Student: How does a binder grip a surface where acidic side chains sit among aromatic rings and exposed backbone? That is the problem at this site on the bacterial penicillin-binding protein activator LpoB.

The target sequence is: MLNHPKTFLLAGISLLLAGCSGSVSPTEFANPQFDFGFVERVAVIPFENLTRDQNAGRRASRIMATELLASGALDVVEAGEVQAALAKRPGATYGRIAIPSKEDVLTLGQELNVQALILGTVAQSETLRSGRVGIPVVTIDARMVETETGTTVWAATHTEKGSSFSAKVLGTSGTPISETTRLCVRQLLKSLVE

The starting minibinder, 81 residues long, is: MEERELSEEERHKMRLDYRAMHREAVAELERALAEGKSEEELEELFMESFRRFARKYGPYINVERKEKAFRRAFRRWLESR

The two are predicted to dock like this:
């Protein structure tokens, strides 16, 4: 029930000219009965890609693994080891499984010696035109599934809109969509590792 | 501890002990809440459970990281009330 917009009423009326660009906080779930300190090692499963950006799934998966590793909160299984384990599963195509079954989660947990898997879907990865500039937009759904029971213990969804002027003015070396993906992943991970 | 690491079996046991400790700590929170304990009392009760775990397993873990995770679990439990 989304029933208490009391903080929005005052700001919305007075600030129409402010414009609301940038990201909002992720929508998230975390199982209050699950302590994430139980998890020492994770594997990032290649993300499902629902977009026309052919690289979105691979890009988001690599960034998720890198950001988790950089956080220092968890050990992260090497991507090659994940791919090798996926290639052994029924229904694998070149080491890809879009959505693991509960049986796959348990089996992968044992084979990779991980207490959880990170799964995700890129629902949006595109550049919107706004006047004279492009605005990159990335939406990612991510979840953590613990491998003993196959239960989802954390999930988050976030949309990140890149700042067209700030990113371009600073001479960012990465592509705007890649940087927006990184920021999206950082926002998602706040509730998991911070 | 400096010359020996936990075996895989011992580390698995440690993780199970962590899970059991957390489960028992949440159950204790539920009872203490029903008894009318304050939020401060609830947090101290919860974090004392972690400190007992850390006295046993501290040399083998990143205590600061697990303590943060345990305190976050308390905040999530409290917000779910």
């Amino acid at each position: 029930m989304l029933n208490h917009p009391k903080t929005f009423l005052l700001a919305g009326i007075s600030l129409l000219l402010a414009g609301c660009s940038g990201s909002v906080s992720p929508t998230e779930f975390a199982n209050p009965q699950f302590d994430f300190g139980f998890v020492e090692r994770v594997a990032v499963i290649p993300f499902e890609n629902l977009t026309r950006d052919q690289n979105a799934g691979r890009r988001a998966s690599r960034i998720m693994a890198t950001e988790l590793l950089a956080s220092g909160a968890l050990d992260v299984v090497e991507a090659g080891e994940v791919q090798a384990a996926l290639a052994k599963r029924p229904g694998a195509t070149y080491g890809r499984i879009a959505i693991p079954s509960k049986e796959d989660v348990l089996t992968l947990g044992q084979e990779l010696n991980v207490q959880a898997l990170i799964l995700g879907t890129v629902a949006q990865s595109e550049t919107l035109r706004s006047g004279r500039v492009g605005i990159p937009v990335v939406t990612i759904d991510a979840r953590m599934v613990e491998t003993e029971t196959g239960t989802t213990v954390w999930a988050a969804t976030h949309t990140e809109k890149g700042s067209s002027f700030s990113a371009k003015v600073l001479g960012t070396s990465g592509t705007p969509i890649s940087e927006t993906t990184r920021l999206c992943v950082r926002q998602l991970l706040k509730s998991l590792v911070e | 501890m400096e010359e020996r690491e936990l075996s895989e079996e011992e580390r698995h046991k440690m993780r199970l002990d962590y899970r059991a400790m957390h489960r028992e700590a949440v159950a204790e929170l539920e009872r203490a809440l029903a008894e009318g304990k304050s939020e401060e009392e609830l947090e101290e009760l919860f974090m004392e459970s972690f400190r007992r775990f850390a006295r046993k397993y501290g040399p083998y873990i990143n205590v600061e990281r697990k303590e943060k995770a345990f305190r976050r679990a308390f905040r999530r439990w409290l917000e779910s009330r």

Tutor: It has to make up for the water it strips from polar groups while fitting against the nonpolar ones. Every structure and outcome here is a computational prediction, and none comes from an assay. Each round compares a mutation with the working design, the best so far.

Student: Does R76F favour or disfavour binding?

Tutor: It is predicted to do neither, so arginine stays. In the binder's third helix, R76 rests against target A30 and F36 and hydrogen-bonds to the backbone of S191. Phenylalanine touches the same residues without that bond, so its nonpolar contact may offset the loss.

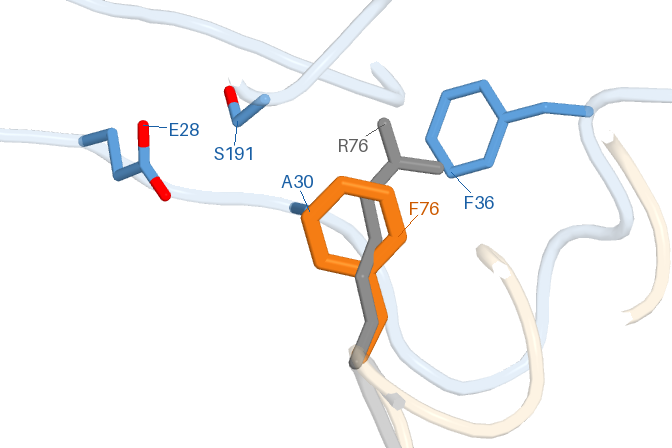
R76F near target A30, F36 and S191, with the old binder laid onto the new pose, the old side chain gray, the new one orange and target residues blue. In every panel, a dashed line is a polar contact in that particular model; only those that persist from model to model count as bonds in the text.

Student: With F70I, is binding increased, decreased or unchanged?

Tutor: Decreased, by prediction, so F70 remains. Its ring, on helix 3, lies against target D35, which isoleucine hardly reaches. Binder E8 also loses its hydrogen bond to target N113. The smaller, branched side chain probably fills this space less well.

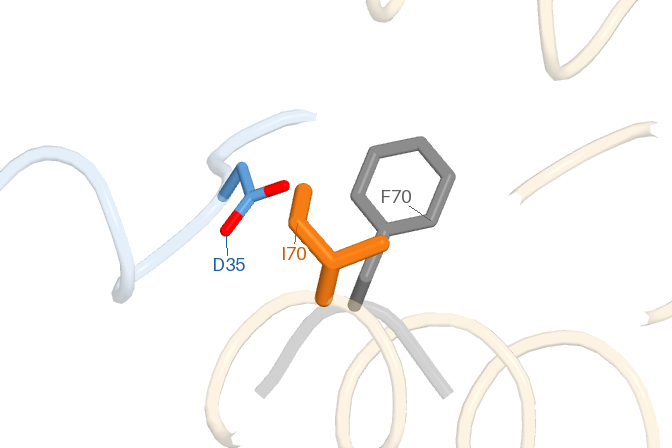
F70I beside target D35.

Student: Where does E8Q stand relative to the working design?

Tutor: Level with it in predicted binding, and it is not adopted. Binder E8, in helix 1, hydrogen-bonds to target N113, whereas glutamine only brushes it. That bond appears dispensable, at least with a similar polar replacement.

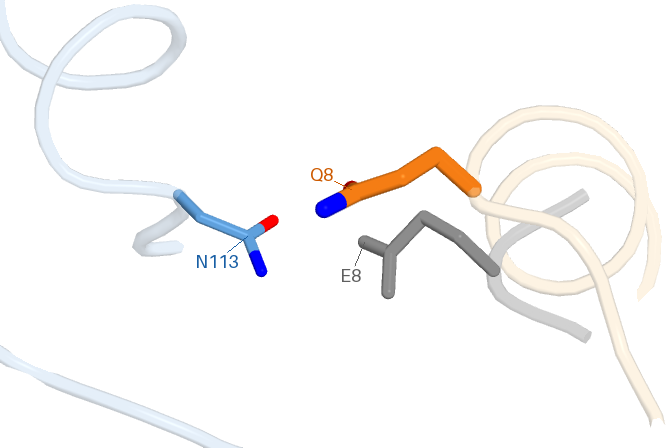
E8Q beside target N113.

Student: Does R11Q reduce binding?

Tutor: Yes, predicted binding falls, so R11 is retained. This helix 1 arginine forms a salt bridge with target E40, while neutral glutamine merely grazes target N113. Binder E8 loses its bond to that asparagine too. Binder K66 gains contact with target E40, but apparently that cannot replace the charge pair.

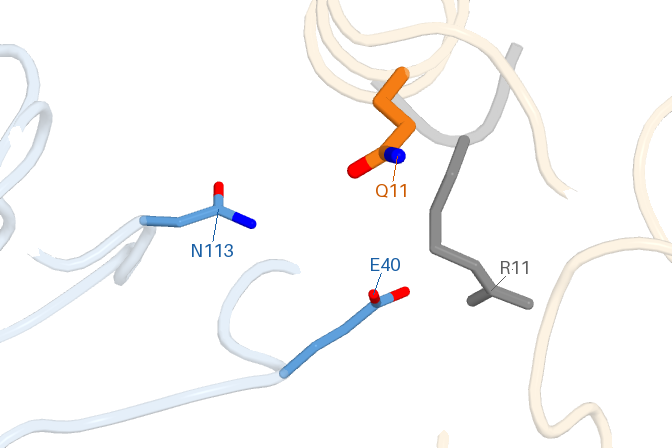
R11Q with target E40 and N113.

Student: Suppose the binder carries V26I. Gain, loss or no real change?

Tutor: No real change is predicted, and valine stays. Binder V26, in helix 1, only skims target Q33, and isoleucine finds no lasting contact. The position seems too peripheral for an extra carbon to matter.

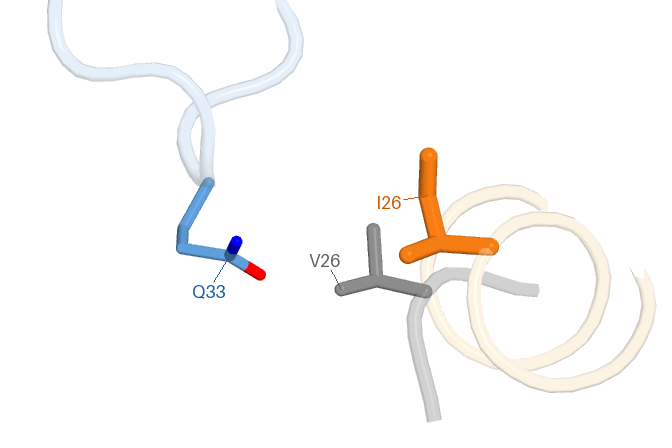
V26I near target Q33.

Student: Is A69V favourable or unfavourable for binding?

Tutor: Strongly favourable in the predictions, and it enters the working design. On helix 3, alanine scarcely reaches target D35, F36 and G37, while valine settles against F36. Covering that aromatic residue with a larger nonpolar group plausibly drives the gain. Elsewhere, binder R76 picks up target P32, binder Y18 leaves target F38, and binder R19 loses its salt bridge to target E146.

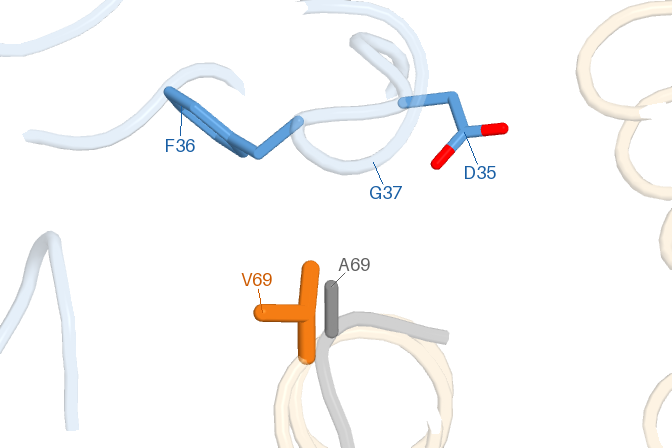
A69V with target D35, F36 and G37.

Student: How would you classify the effect of M14R on binding?

Tutor: Predicted binding is increased, so it is carried forward with A69V. Methionine, on helix 1, makes only glancing contact with target E40, but arginine forms a salt bridge to it. Binder R11 gives up its own bridge to that glutamate, which suggests that position 14 is the better place from which to supply the charge.

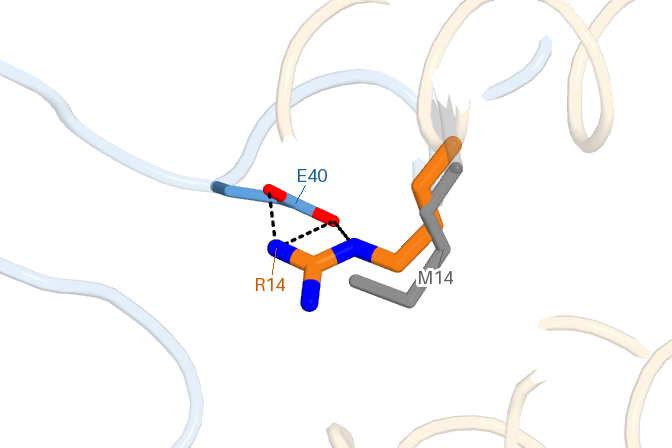
M14R beside target E40.

Student: Is H22N ahead of the working design, behind it or level?

Tutor: Far behind in predicted binding, so histidine stays. Both side chains sit against target D35 from helix 1, although binder R19 loses its close packing with that aspartate in the variant. The ring may supply useful bulk, but the contacts do not explain so large a drop.

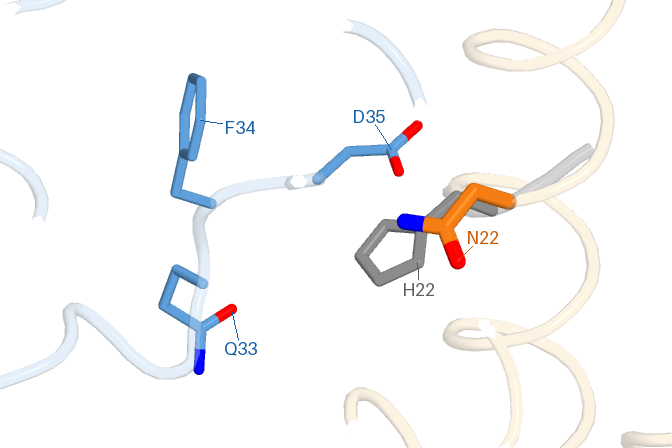
H22N with target Q33, F34 and D35.

Student: Does K66H weaken binding?

Tutor: Yes, it is predicted to, and lysine is kept. In the working design, this helix 3 residue hydrogen-bonds to the backbone of target G37 and forms a salt bridge with target E40. Histidine loses both, probably because it is shorter and mostly uncharged. A new bond from binder R72 to the backbone of target S191 does not appear to compensate.

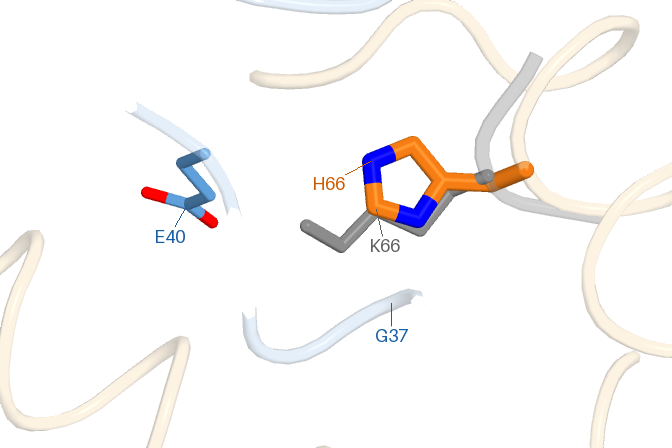
K66H with target G37 and E40.

Student: Say R15M goes into the binder. Gain, loss or no real change?

Tutor: A large predicted loss, so it is set aside. From helix 1, R15 lies along target F38, E40 and Q115 and pairs with the charge of E40. Methionine preserves the contacts with F38 and Q115 only. Binder E8 also loses its bond to target N113, and binder R19 lets go of target D35. Nonpolar contact alone seems insufficient here.

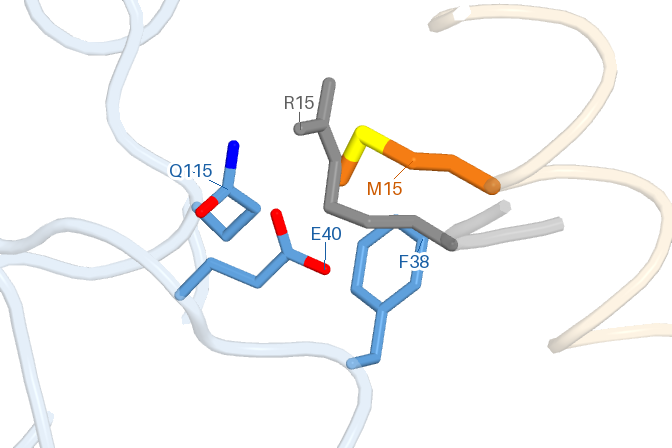
R15M with target F38, E40 and Q115.

Student: Does R14P help or hinder binding?

Tutor: It greatly hinders predicted binding, so R14 remains. Arginine bridges to target E40, whereas the proline variant cannot be placed reliably on the target. Proline removes the charge and lacks the backbone NH that a helix uses, so it may also distort helix 1.

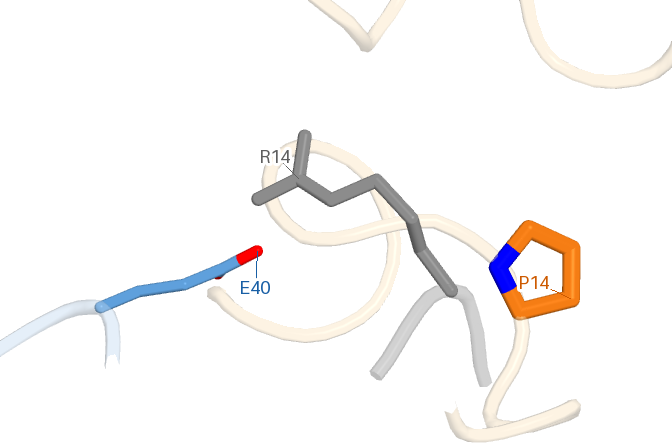
R14P near target E40, with the variant laid onto the earlier design's pose.

Student: Does E8L leave binding increased, decreased or unchanged?

Tutor: Decreased, as modelled, and glutamate stays. Its hydrogen bond to target N113 gives way to a faint touch from leucine. Glutamine loses that bond without penalty in the earlier design, so the cost may come from putting a nonpolar group in a polar setting.

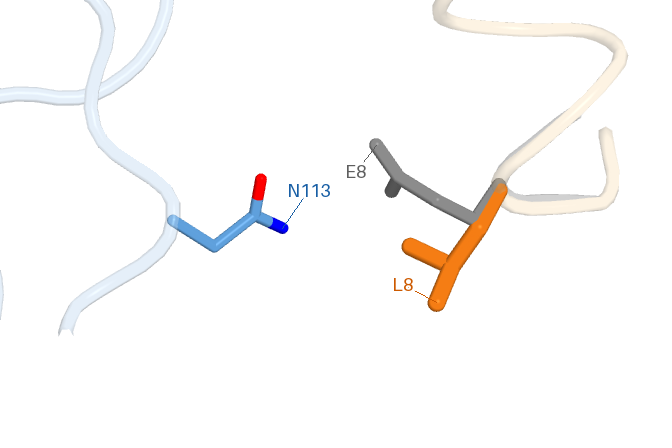
E8L beside target N113, with the old binder laid onto the new pose.

Student: Where does R15S fall against the working design?

Tutor: Far behind, the predictions say, and it is dropped. No dependable bound arrangement emerges, so its contacts are unknown. Serine presumably supplies neither arginine's charge for target E40 nor its long surface for target F38 and Q115.

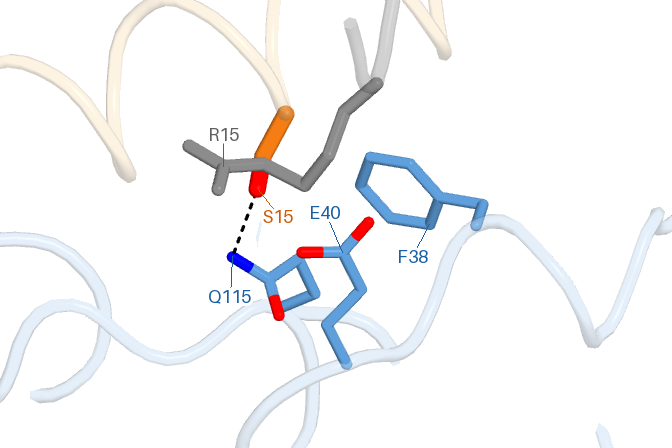
R15S with target F38, E40 and Q115.

Student: Is binding reduced by R14Y?

Tutor: Yes, sharply in the predictions, so arginine keeps its place. Tyrosine cannot reproduce the salt bridge to target E40, and the variant's position on the target is uncertain. Methionine also lacks that bridge yet supports a defined complex, so the bulky ring may be an additional burden.

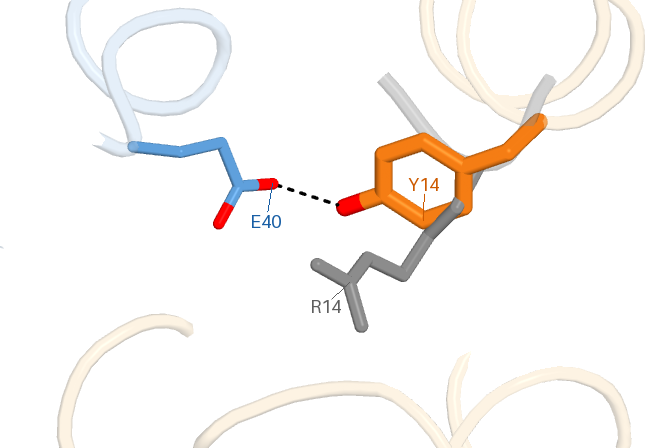
R14Y near target E40.

Student: Imagine A73D in the binder. Gain, loss or no real change?

Tutor: A predicted gain, and it joins A69V/M14R. In the working design, this helix 3 alanine has no persistent target contact. Aspartate hydrogen-bonds to the backbone of target F36, presumably accepting from its NH, which could explain why an acid suits a spot so near target D35. Meanwhile binder Y18 regains target F38, while packing is lost between binder R19 and target D35 and between binder R76 and target F36.

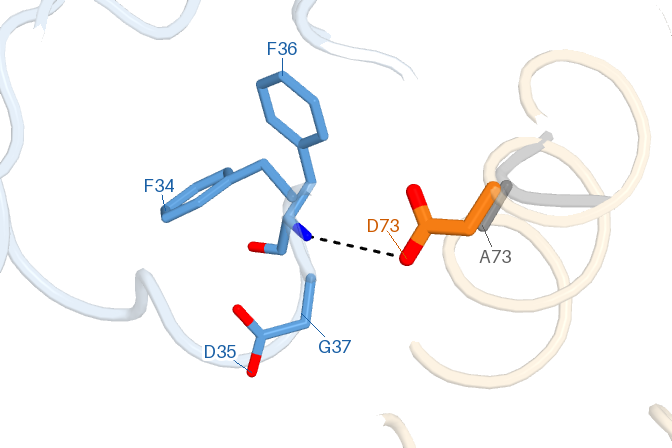
A73D with target F34, D35, F36 and G37.

Student: Would R19E favour or disfavour binding?

Tutor: It is expected to disfavour it heavily, so R19 stays. This helix 1 arginine bridges to target D35 and E148 and leans on F38. Glutamate hardly touches D35 and is probably repelled by those acids. The binder shifts: its H12 and R15 engage target E148, its R15 leaves target E40, and its E8 loses the bond to target N113.

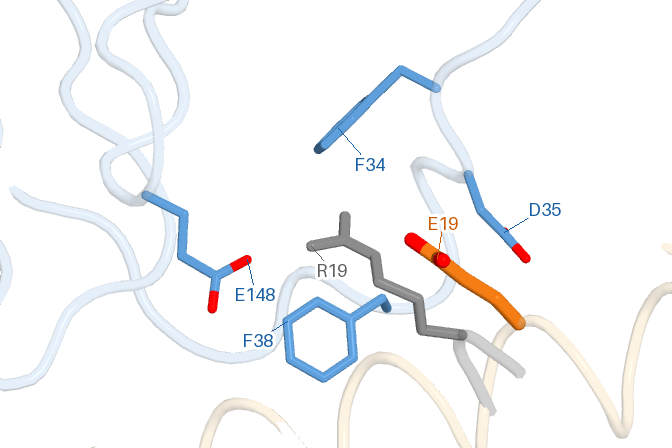
R19E with target F34, D35, F38 and E148.

Student: And is binding increased, decreased or unchanged with H22F?

Tutor: Essentially unchanged in the predictions, so histidine is retained. Phenylalanine preserves the contact with target D35 and adds one with F34, to no clear benefit. Since asparagine fares so poorly, a ring seems to matter more here than polarity.

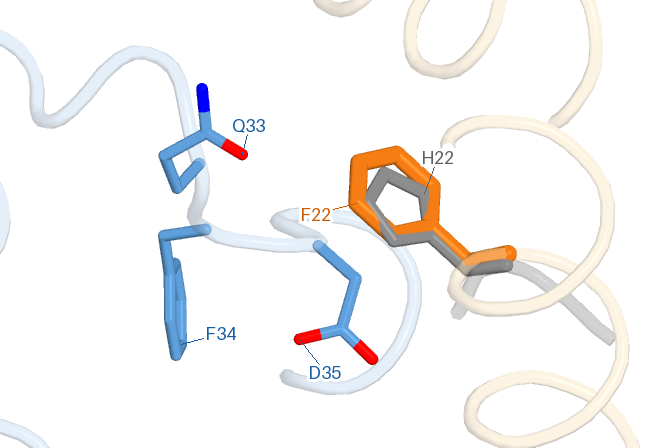
H22F with target Q33, F34 and D35.

Student: Which design comes out best overall?

Tutor: The one carrying M14R/A69V/A73D. It is predicted to bind far better than the start, and its interface is modelled with confidence.

Its sequence is: MEERELSEEERHKRRLDYRAMHREAVAELERALAEGKSEEELEELFMESFRRFARKYGPYINVERKEKVFRRDFRRWLESR

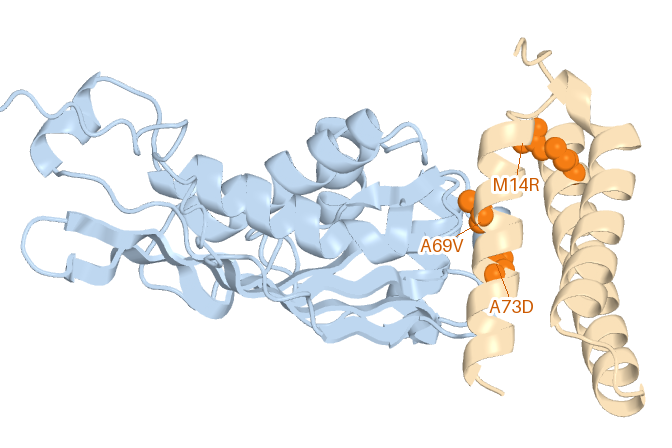
The whole final complex, with the target pale blue, the binder pale orange and the side chains of M14R/A69V/A73D as orange spheres.

Student: So what does this target want from a binder?

Tutor: The predictions favour long, positively charged side chains facing its acids. Binder R14, R15 and K66 gather around target E40, while binder R19 pairs with target D35 and E148.

They also favour close packing: a compact nonpolar valine at binder position 69 against target F36, a ring at binder position 22 against target D35, and phenylalanine over isoleucine at binder position 70. Binder Y18 covers target G37 and F38, though no mutation tests it.

The target's backbone offers further holds, notably at F36 for an aspartate at binder position 73. Binder R65, K66, R72 and R76 also bond to backbone, although the R76 bond appears replaceable in the starting design.

The changes to avoid, by these predictions, are removing or reversing the positive charges paired with the target's acids, putting proline or tyrosine at binder position 14, shrinking the ring at 22 to asparagine, and placing leucine at the polar position 8.